# Side-chain changes in an antibody against Endonuclease V

The target is Endonuclease V: MTRINLVDPTELSRQHLVAEYRELPRIFALVRAAQSKGLRPSDLKAPTAYVLGRGHMLFFYDKCMFLLRRQQSLIREMRSRGYNPNFAYPNDLITGLDQHWLGDYEPTDAALAINRARIKERTK

Starting antibody Fv, numbered sequentially along each chain: VH: EVKLEESGGGLVQPGGSMKLSCVASGFTSFLYGFNWVRQSPEKGLEWVAEIDNGINDDVTYYAESVKGRFTISSDKSKRSVYLQMNNLRAEDTGIYFCSLLLNSGEYWGQGTLVTVSS VL: QAVVTQESALTTSPGETVTLTCRSSTGLDTELNAANWVQEKPDHLFTGLIGGTSKRAPGVPARFSGSLIGDKAALTITGAQTDDEAIYFCALWHFNVQVFGGGTKLTVL

Predicted structure:
């Protein structure tokens, strides 16, 4: 199952890069569903740190500006490799989202270590 | 409704310089890709440059035929995209269009004519 | 050095279905080589029809559709009309460089 990575997209294999590009936008749909139910970040039992298991997606719900920047970075790396994704301009992903979802995030060394270990495990 | 309007074209001698402008309206964010594309009888439709406006930084791309001579830029506060053209050549003659790149396709302006002739 | 190839001309009749194709010398991947379609009418009136291979631009009639057929991008006009007579360009990318085809002149008789 594809996870949101934290490492620079240049570190990703083609398969991991394309898989994340496809999966990341799905979080915005989940956030919109939560917003339509009147939920706020404080209503979620989201993890306080990056995790690979339960709550992986919930961790990102209030980090939509990080997710948008990440999607742009994934697309730019794909283009530099000669790929041209169908959805190359992701600006509409944040349309209509309330401000409390539009947070940013700076990965910690611990979070990066978790992500790199996952990537190594899935590279066979 | 998206609208794009180019300006700044005209007659220029080889080796000269010219700056094109494109004013864009009808959208809520300037975080989109913008192109300059030119059309000539000899070469047909030719992509010239793109600016990919980002949250923290903008990235630019150029056709090999113009790299080092042309510079694309934007001013988000004026909703404008520019093309600075230096060391112009006869083969740069054509109608220059600004286009906005969306996932659903491209919006195009009406174009501005650039003629490079002695 | 990608070359984008289109039919130079096609002729159809009102009510017919016609498919225009677009091929890159470097090949297409269904998910990794997006194709755009643009219509040119006199005088130099350009209208974007399709982005991302298959997504119709707002206001574009439903008779226009985009797809991948084998290793080619395709623009299909289902039930062509006389005012569909135009030049149709496809655009592909090679790395960060957009490459236009030579255009297909569609005649509707």
């Amino acid at each position: 199952m594809t996870r949101i990575n934290l490492v620079d997209p240049t570190e990703l294999s083609r398969q991991h890069l394309v898989a994340e590009y496809r999966e990341l936008p799905r979080i915005f749909a989940l956030v919109r569903a939560a917003q339509s139910k009147g939920l706020r970040p404080s209503d979620l039992k989201a993890p306080t740190a990056y995790v690979l298991g339960r709550g992986h997606m919930l961790f990102f719900y209030d980090k939509c500006m990080f997710l948008l920047r990440r999607q742009q970075s994934l697309i730019r790396e794909m283009r530099s490799r000669g790929y041209n994704p169908n959805f190359a301009y992701p600006n509409d992903l944040i349309t209509g989202l309330d401000q409390h979802w539009l947070g940013d995030y700076e990965p910690t060394d611990a979070a990066l270590a978790i992500n790199r270990a996952r990537i190594k495990e899935r590279t066979k | 409704e998206v609208k794009l309007e180019e300006s700044g074209g005209g007659l220029v001698q080889p080796g000269g310089s010219m700056k094109l402008s494109c004013v864009a309206s009808g959208f809520t964010s300037f975080l989109y890709g913008f192109n300059w594309v030119r059309q000539s009888p000899e070469k047909g439709l030719e992509w010239v440059a793109e600016i990919d406006n980002g949250i923290n930084d903008d990235v630019t791309y150029y056709a090999e035929s113009v790299k080092g001579r042309f510079t694309i830029s934007s001013d988000k506060s004026k909703r404008s995209v520019y093309l600075q053209m230096n060391n112009l050549r006869a083969e740069d003659t054509g109608i220059y269009f600004c286009s906005l790149l969306l996932n659903s396709g491209e919006y195009w302006g009406q174009g501005t004519l650039v003629t490079v002739s002695s | 050095q990608a070359v984008v190839t289109q039919e130079s001309a096609l002729t159809t009749s009102p009510g017919e279905t016609v498919t225009l194709t677009c091929r890159s010398s470097t090949g297409l991947d269904t998910e990794l080589n997006a194709a755009n379609w643009v219509q040119e009418k006199p005088d130099h009136l350009f209208t974007g029809l399709i982005g991302g291979t298959s997504k119709r631009a707002p206001g574009v009639p439903a008779r226009f559709s985009g797809s991948l057929i084998g290793d080619k991008a395709a623009l299909t006009i289902t039930g062509a009309q006389t005012d569909d007579e135009a030049i149709y360009f496809c655009a592909l990318w090679h790395f960060n460089v957009q490459v236009f085809g030579g255009g297909t002149k569609l005649t509707v008789l």

All structures and binding outcomes here are computed predictions, with no affinity measurement behind them.

## Trial 1: light F95D

Q: Light F95, in CDR-L3, rests against target S80, R81 and G82, where a helix ends. What happens when it becomes aspartate?

A: The modelled interaction gets weaker. D95 only grazes target G82 and N84, and light L32 loses target V18, although heavy Y61 gains contact with target R79. Despite the nearby arginines, a negative charge seems a poor substitute for the ring's broad surface.

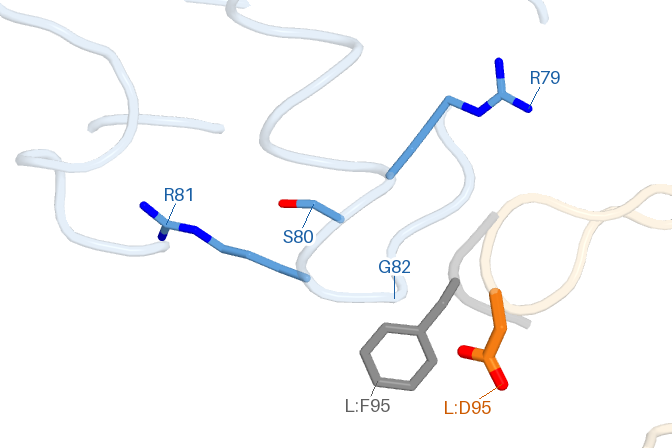
Light F95D beside target R79, S80, R81 and G82, with the old side chain gray, the new one orange and target residues blue. Only one of the repeated predictions is pictured each time, with dashes for its possible hydrogen bonds; only those that persist from model to model count as bonds in the text.

## Trial 2: heavy Y32R

Q: Heavy Y32, in CDR-H1, lies against target N91. How does arginine fare in its place?

A: This variant ranks lower. R32 hardly reaches N91 and forms no salt bridge with neighbouring target D92. The flexible side chain probably gives up the ring's packing without finding a partner for its charge.

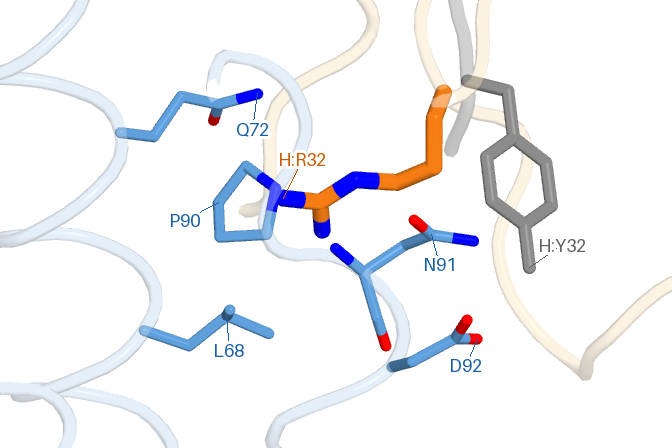
Heavy Y32R with target L68, Q72, P90, N91 and D92.

## Trial 3: light W93R

Q: Light W93, in CDR-L3, packs against target N84 and shares a backbone hydrogen bond with it. What does arginine do here?

A: Predicted binding is improved, and W93R enters the parent sequence. R93 still packs against N84, but lies near the like charge of target R79. Heavy F30 gains contact with target N91, while heavy N103 loses its packing on target F87 and its hydrogen bond to the target A88 backbone. These mixed shifts do not readily explain the gain.

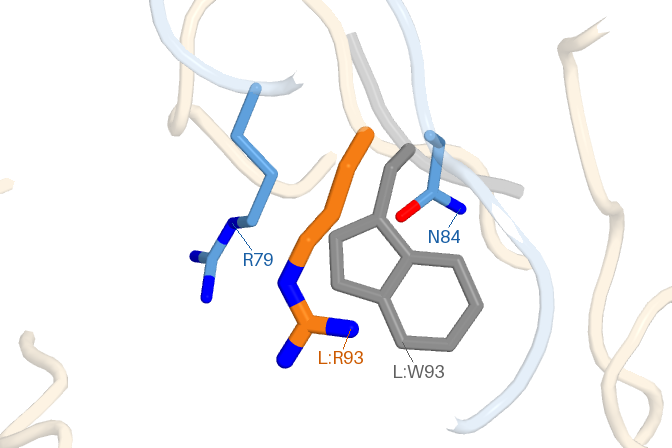
Light W93R with target R79 and N84.

## Trial 4: heavy L31Y

Q: In the new parent sequence, heavy L31 of CDR-H1 touches target Y89, P90 and N91, with a backbone hydrogen bond to N91. How does tyrosine compare?

A: It makes a poorer predicted binder. Y31 keeps the hydrogen bond but not the packing, and heavy F30 parts from target N91 and I94. Heavy Y32 picks up target N91 and D92, and heavy N103 regains target F87, without making up the difference. The larger, rigid ring may fit less snugly than leucine.

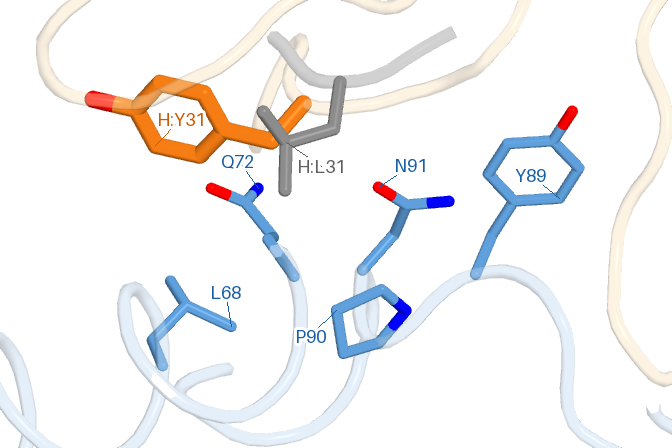
Heavy L31Y with target L68, Q72, Y89, P90 and N91.

## Trial 5: heavy F30A

Q: Heavy F30, also in CDR-H1, sits against target L68, N91 and I94. What follows from trimming it to alanine?

A: The variant underperforms in silico. A30 only brushes those residues, though heavy L102 now meets target N91 and heavy N103 meets target F87. A methyl group is probably too small to cover this largely hydrophobic patch.

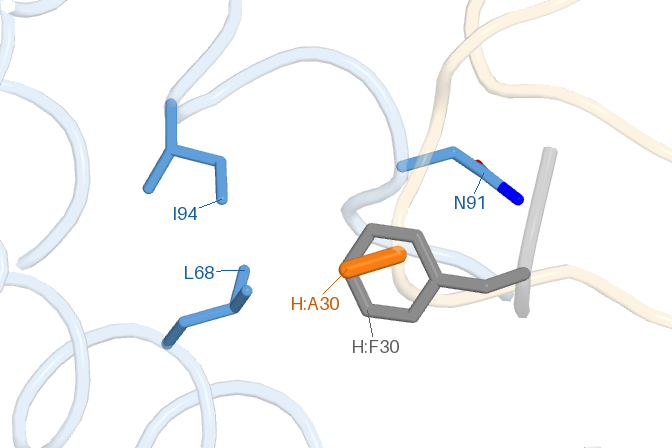
Heavy F30A with target L68, N91 and I94.

## Trial 6: heavy G33A

Q: Heavy G33, in CDR-H1, makes faint contact with target Y89. What is the effect of adding a methyl group?

A: Predicted binding is sharply reduced. A33 does pack against Y89, but heavy F30 loses target N91 and light N96 loses its hydrogen bond to target R79. Glycine may allow a close approach, or a backbone shape, that alanine disturbs.

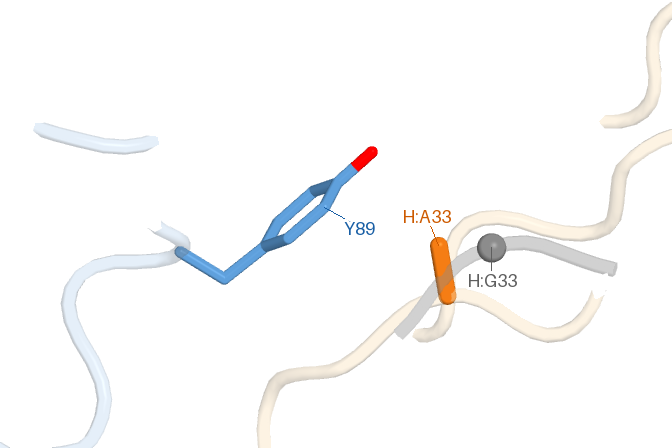
Heavy G33A with target Y89.

## Trial 7: light G52N

Q: Light G52, in CDR-L2, just grazes the target's loop at N86. How does asparagine perform there?

A: The design ranks lower. N52 hydrogen-bonds to the N86 backbone, but light A34 loses its backbone hydrogen bonding with target N84, and light L32 leaves target V18. The new bond apparently comes at the cost of how CDR-L1 sits on the target.

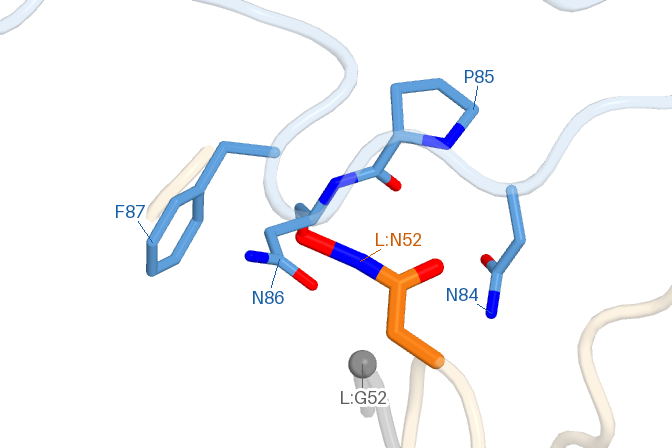
Light G52N with target N84, P85, N86 and F87.

## Trial 8: heavy E50G

Q: Heavy E50, in CDR-H2, forms a salt bridge with target R79. What happens when glycine replaces it?

A: The modelled interaction gets much weaker. G50 has no lasting contact with the target. The salt bridge from heavy D52 to target R76 also disappears, as does the hydrogen bond from light N96 to R79. The glutamate likely anchors a wider polar network around these helical arginines.

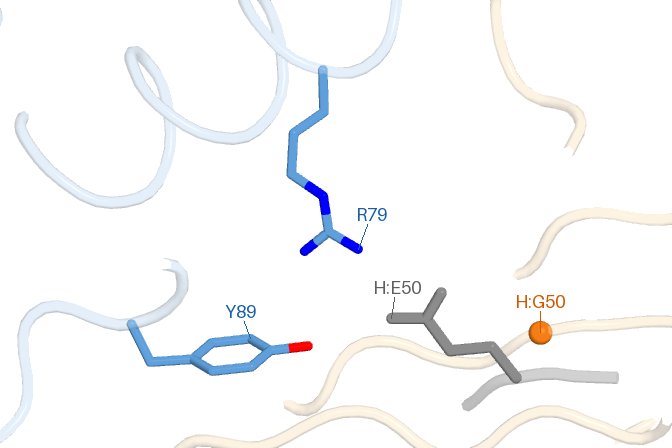
Heavy E50G with target R79 and Y89.

## Trial 9: light F95N

Q: Light F95 still covers target S80, R81 and G82. How does uncharged asparagine do at this position?

A: It is a far poorer predicted binder than the parent sequence. N95 only skims R81 and G82, even though heavy Y61 and light N96 gain contacts with target R79. Since aspartate also lost ground, the likely cause is the missing aromatic surface rather than charge alone.

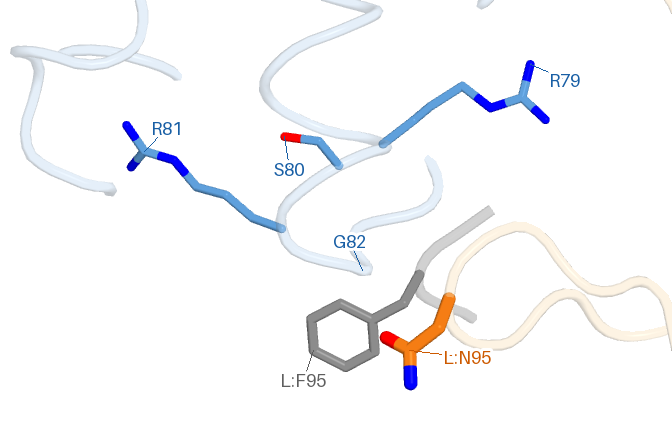
Light F95N with target R79, S80, R81 and G82.

## Trial 10: light G51D

Q: Light G51 is a framework residue with no consistent target contact. Does changing it to aspartate matter?

A: Yes, predicted binding is reduced. D51 makes no consistent contact either, so the contacts offer no explanation. Local strain or a poorly accommodated charge is possible.

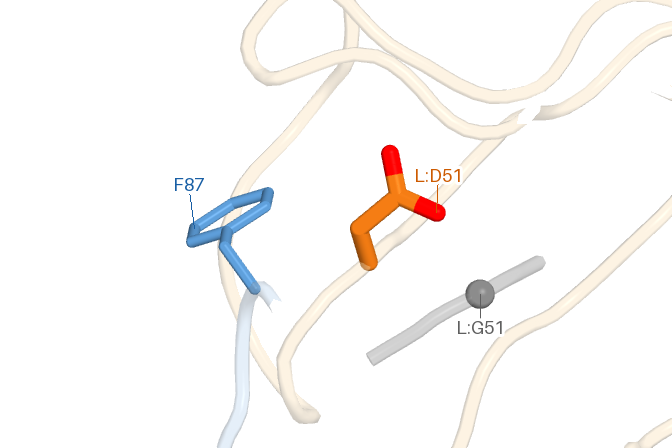
Light G51D with target F87.

## Trial 11: heavy L102R

Q: Heavy L102, in CDR-H3, touches target Y89 only lightly. What comes of making it arginine?

A: The variant outperforms the parent sequence in silico, and L102R is carried forward alongside light W93R. R102 itself still only grazes Y89. Next to it, heavy N103 recovers its packing on target F87 and its hydrogen bond to the target A88 backbone, and heavy Y61 meets target R79. Meanwhile heavy F30 loses target N91 and I94, and heavy L31 loses target P90. The benefit may be indirect, through better seating of CDR-H3.

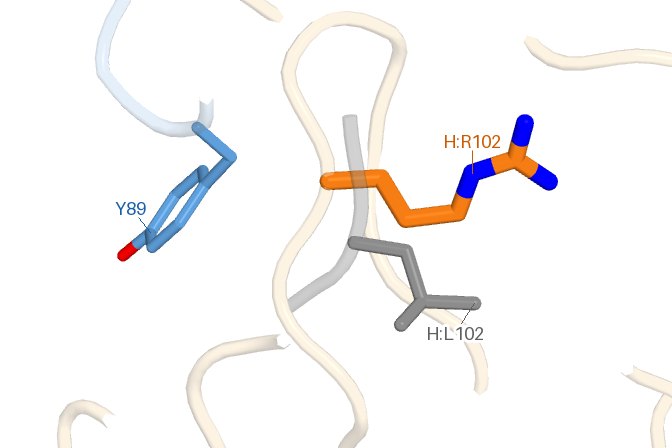
Heavy L102R with target Y89.

## Trial 12: heavy I55L

Q: Heavy I55, in CDR-H2, nestles against M65, L68 and R69 on a target helix. How does its isomer leucine compare?

A: Predicted binding is essentially unchanged, and the parent sequence keeps isoleucine. L55 packs against the same residues, suggesting that this patch accepts either branching pattern in a hydrophobic side chain of this size.

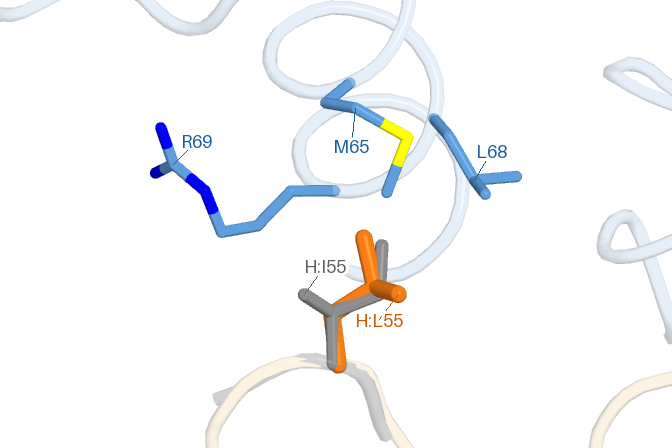
Heavy I55L with target M65, L68 and R69.

## Trial 13: heavy V59S

Q: Heavy V59, in CDR-H2, leans on target R76. What does serine bring to this contact?

A: The design ranks far lower. S59 hydrogen-bonds to R76, and light D29 gains a salt bridge with target R14. However, light T30 and E31 lose backbone hydrogen bonds with target N86, and light F95 loses target S80. Valine's nonpolar packing against the arginine may help position the whole antibody in a way the hydroxyl cannot.

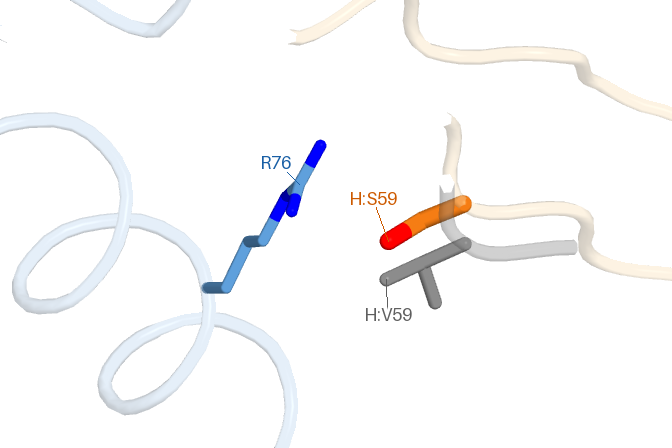
Heavy V59S with target R76.

## Trial 14: heavy N56I

Q: Heavy N56, in CDR-H2, has only glancing contact with target R69. What is the result with isoleucine?

A: The two rank about level, so the change is not kept. I56 packs against R69, but this added contact seems to contribute little on balance.

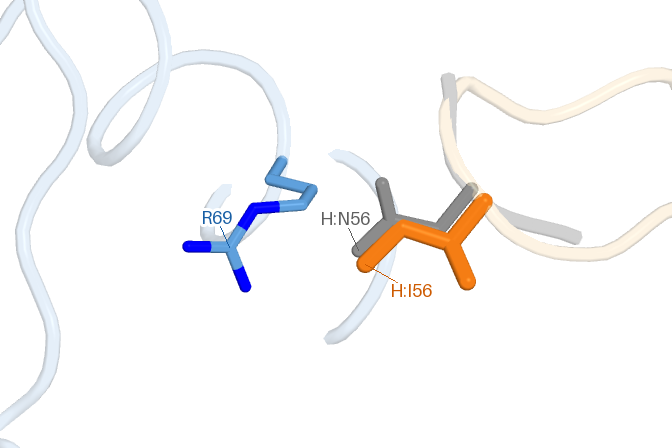
Heavy N56I with target R69.

## The resulting design

The best design carries light W93R and heavy L102R. It is a far better predicted binder than the starting antibody, and its interface is modelled with confidence.

Final sequence: VH: EVKLEESGGGLVQPGGSMKLSCVASGFTSFLYGFNWVRQSPEKGLEWVAEIDNGINDDVTYYAESVKGRFTISSDKSKRSVYLQMNNLRAEDTGIYFCSLLRNSGEYWGQGTLVTVSS VL: QAVVTQESALTTSPGETVTLTCRSSTGLDTELNAANWVQEKPDHLFTGLIGGTSKRAPGVPARFSGSLIGDKAALTITGAQTDDEAIYFCALRHFNVQVFGGGTKLTVL

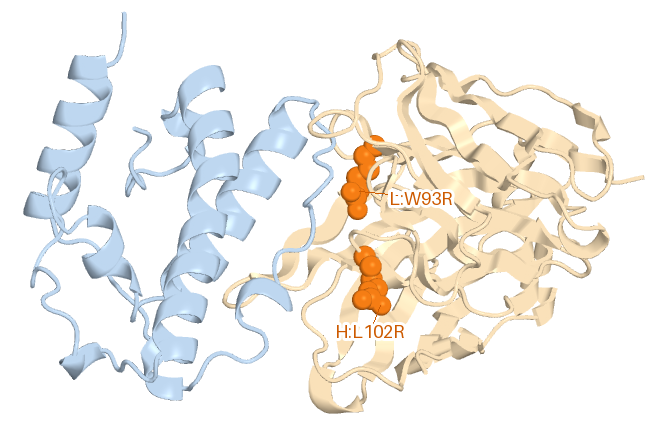
The final complex, with the target pale blue, the antibody pale orange and the side chains that differ from the start as orange spheres.

## What the predictions favor against this target

On the target's helix, the predictions favor acidic partners for the arginines, with heavy E50 at R79 and heavy D52 at R76, supported by nonpolar heavy V59. They also favor aromatic light F95 over target S80 to G82, and isoleucine or leucine at heavy 55 against target M65, L68 and R69. Near target N91, heavy F30, L31 and Y32 each do better than the replacement tried.

In the final model, the target's loop is held by light L32 and A34 through backbone hydrogen bonds to N84, and by heavy L101 and N103 packing around Y89. Light E31 pairs with target R22. Arginine is preferred at heavy 102, perhaps indirectly, and at light 93, where it ends up hydrogen-bonding to target N84 and Y89 despite the nearby charge of R79.

The predictions argue against removing the heavy E50 salt bridge, replacing glycine at heavy 33, light 51 or light 52, and trading packed nonpolar side chains for small polar ones. A new contact is not enough by itself, as several variants gain one, lose others elsewhere and rank lower.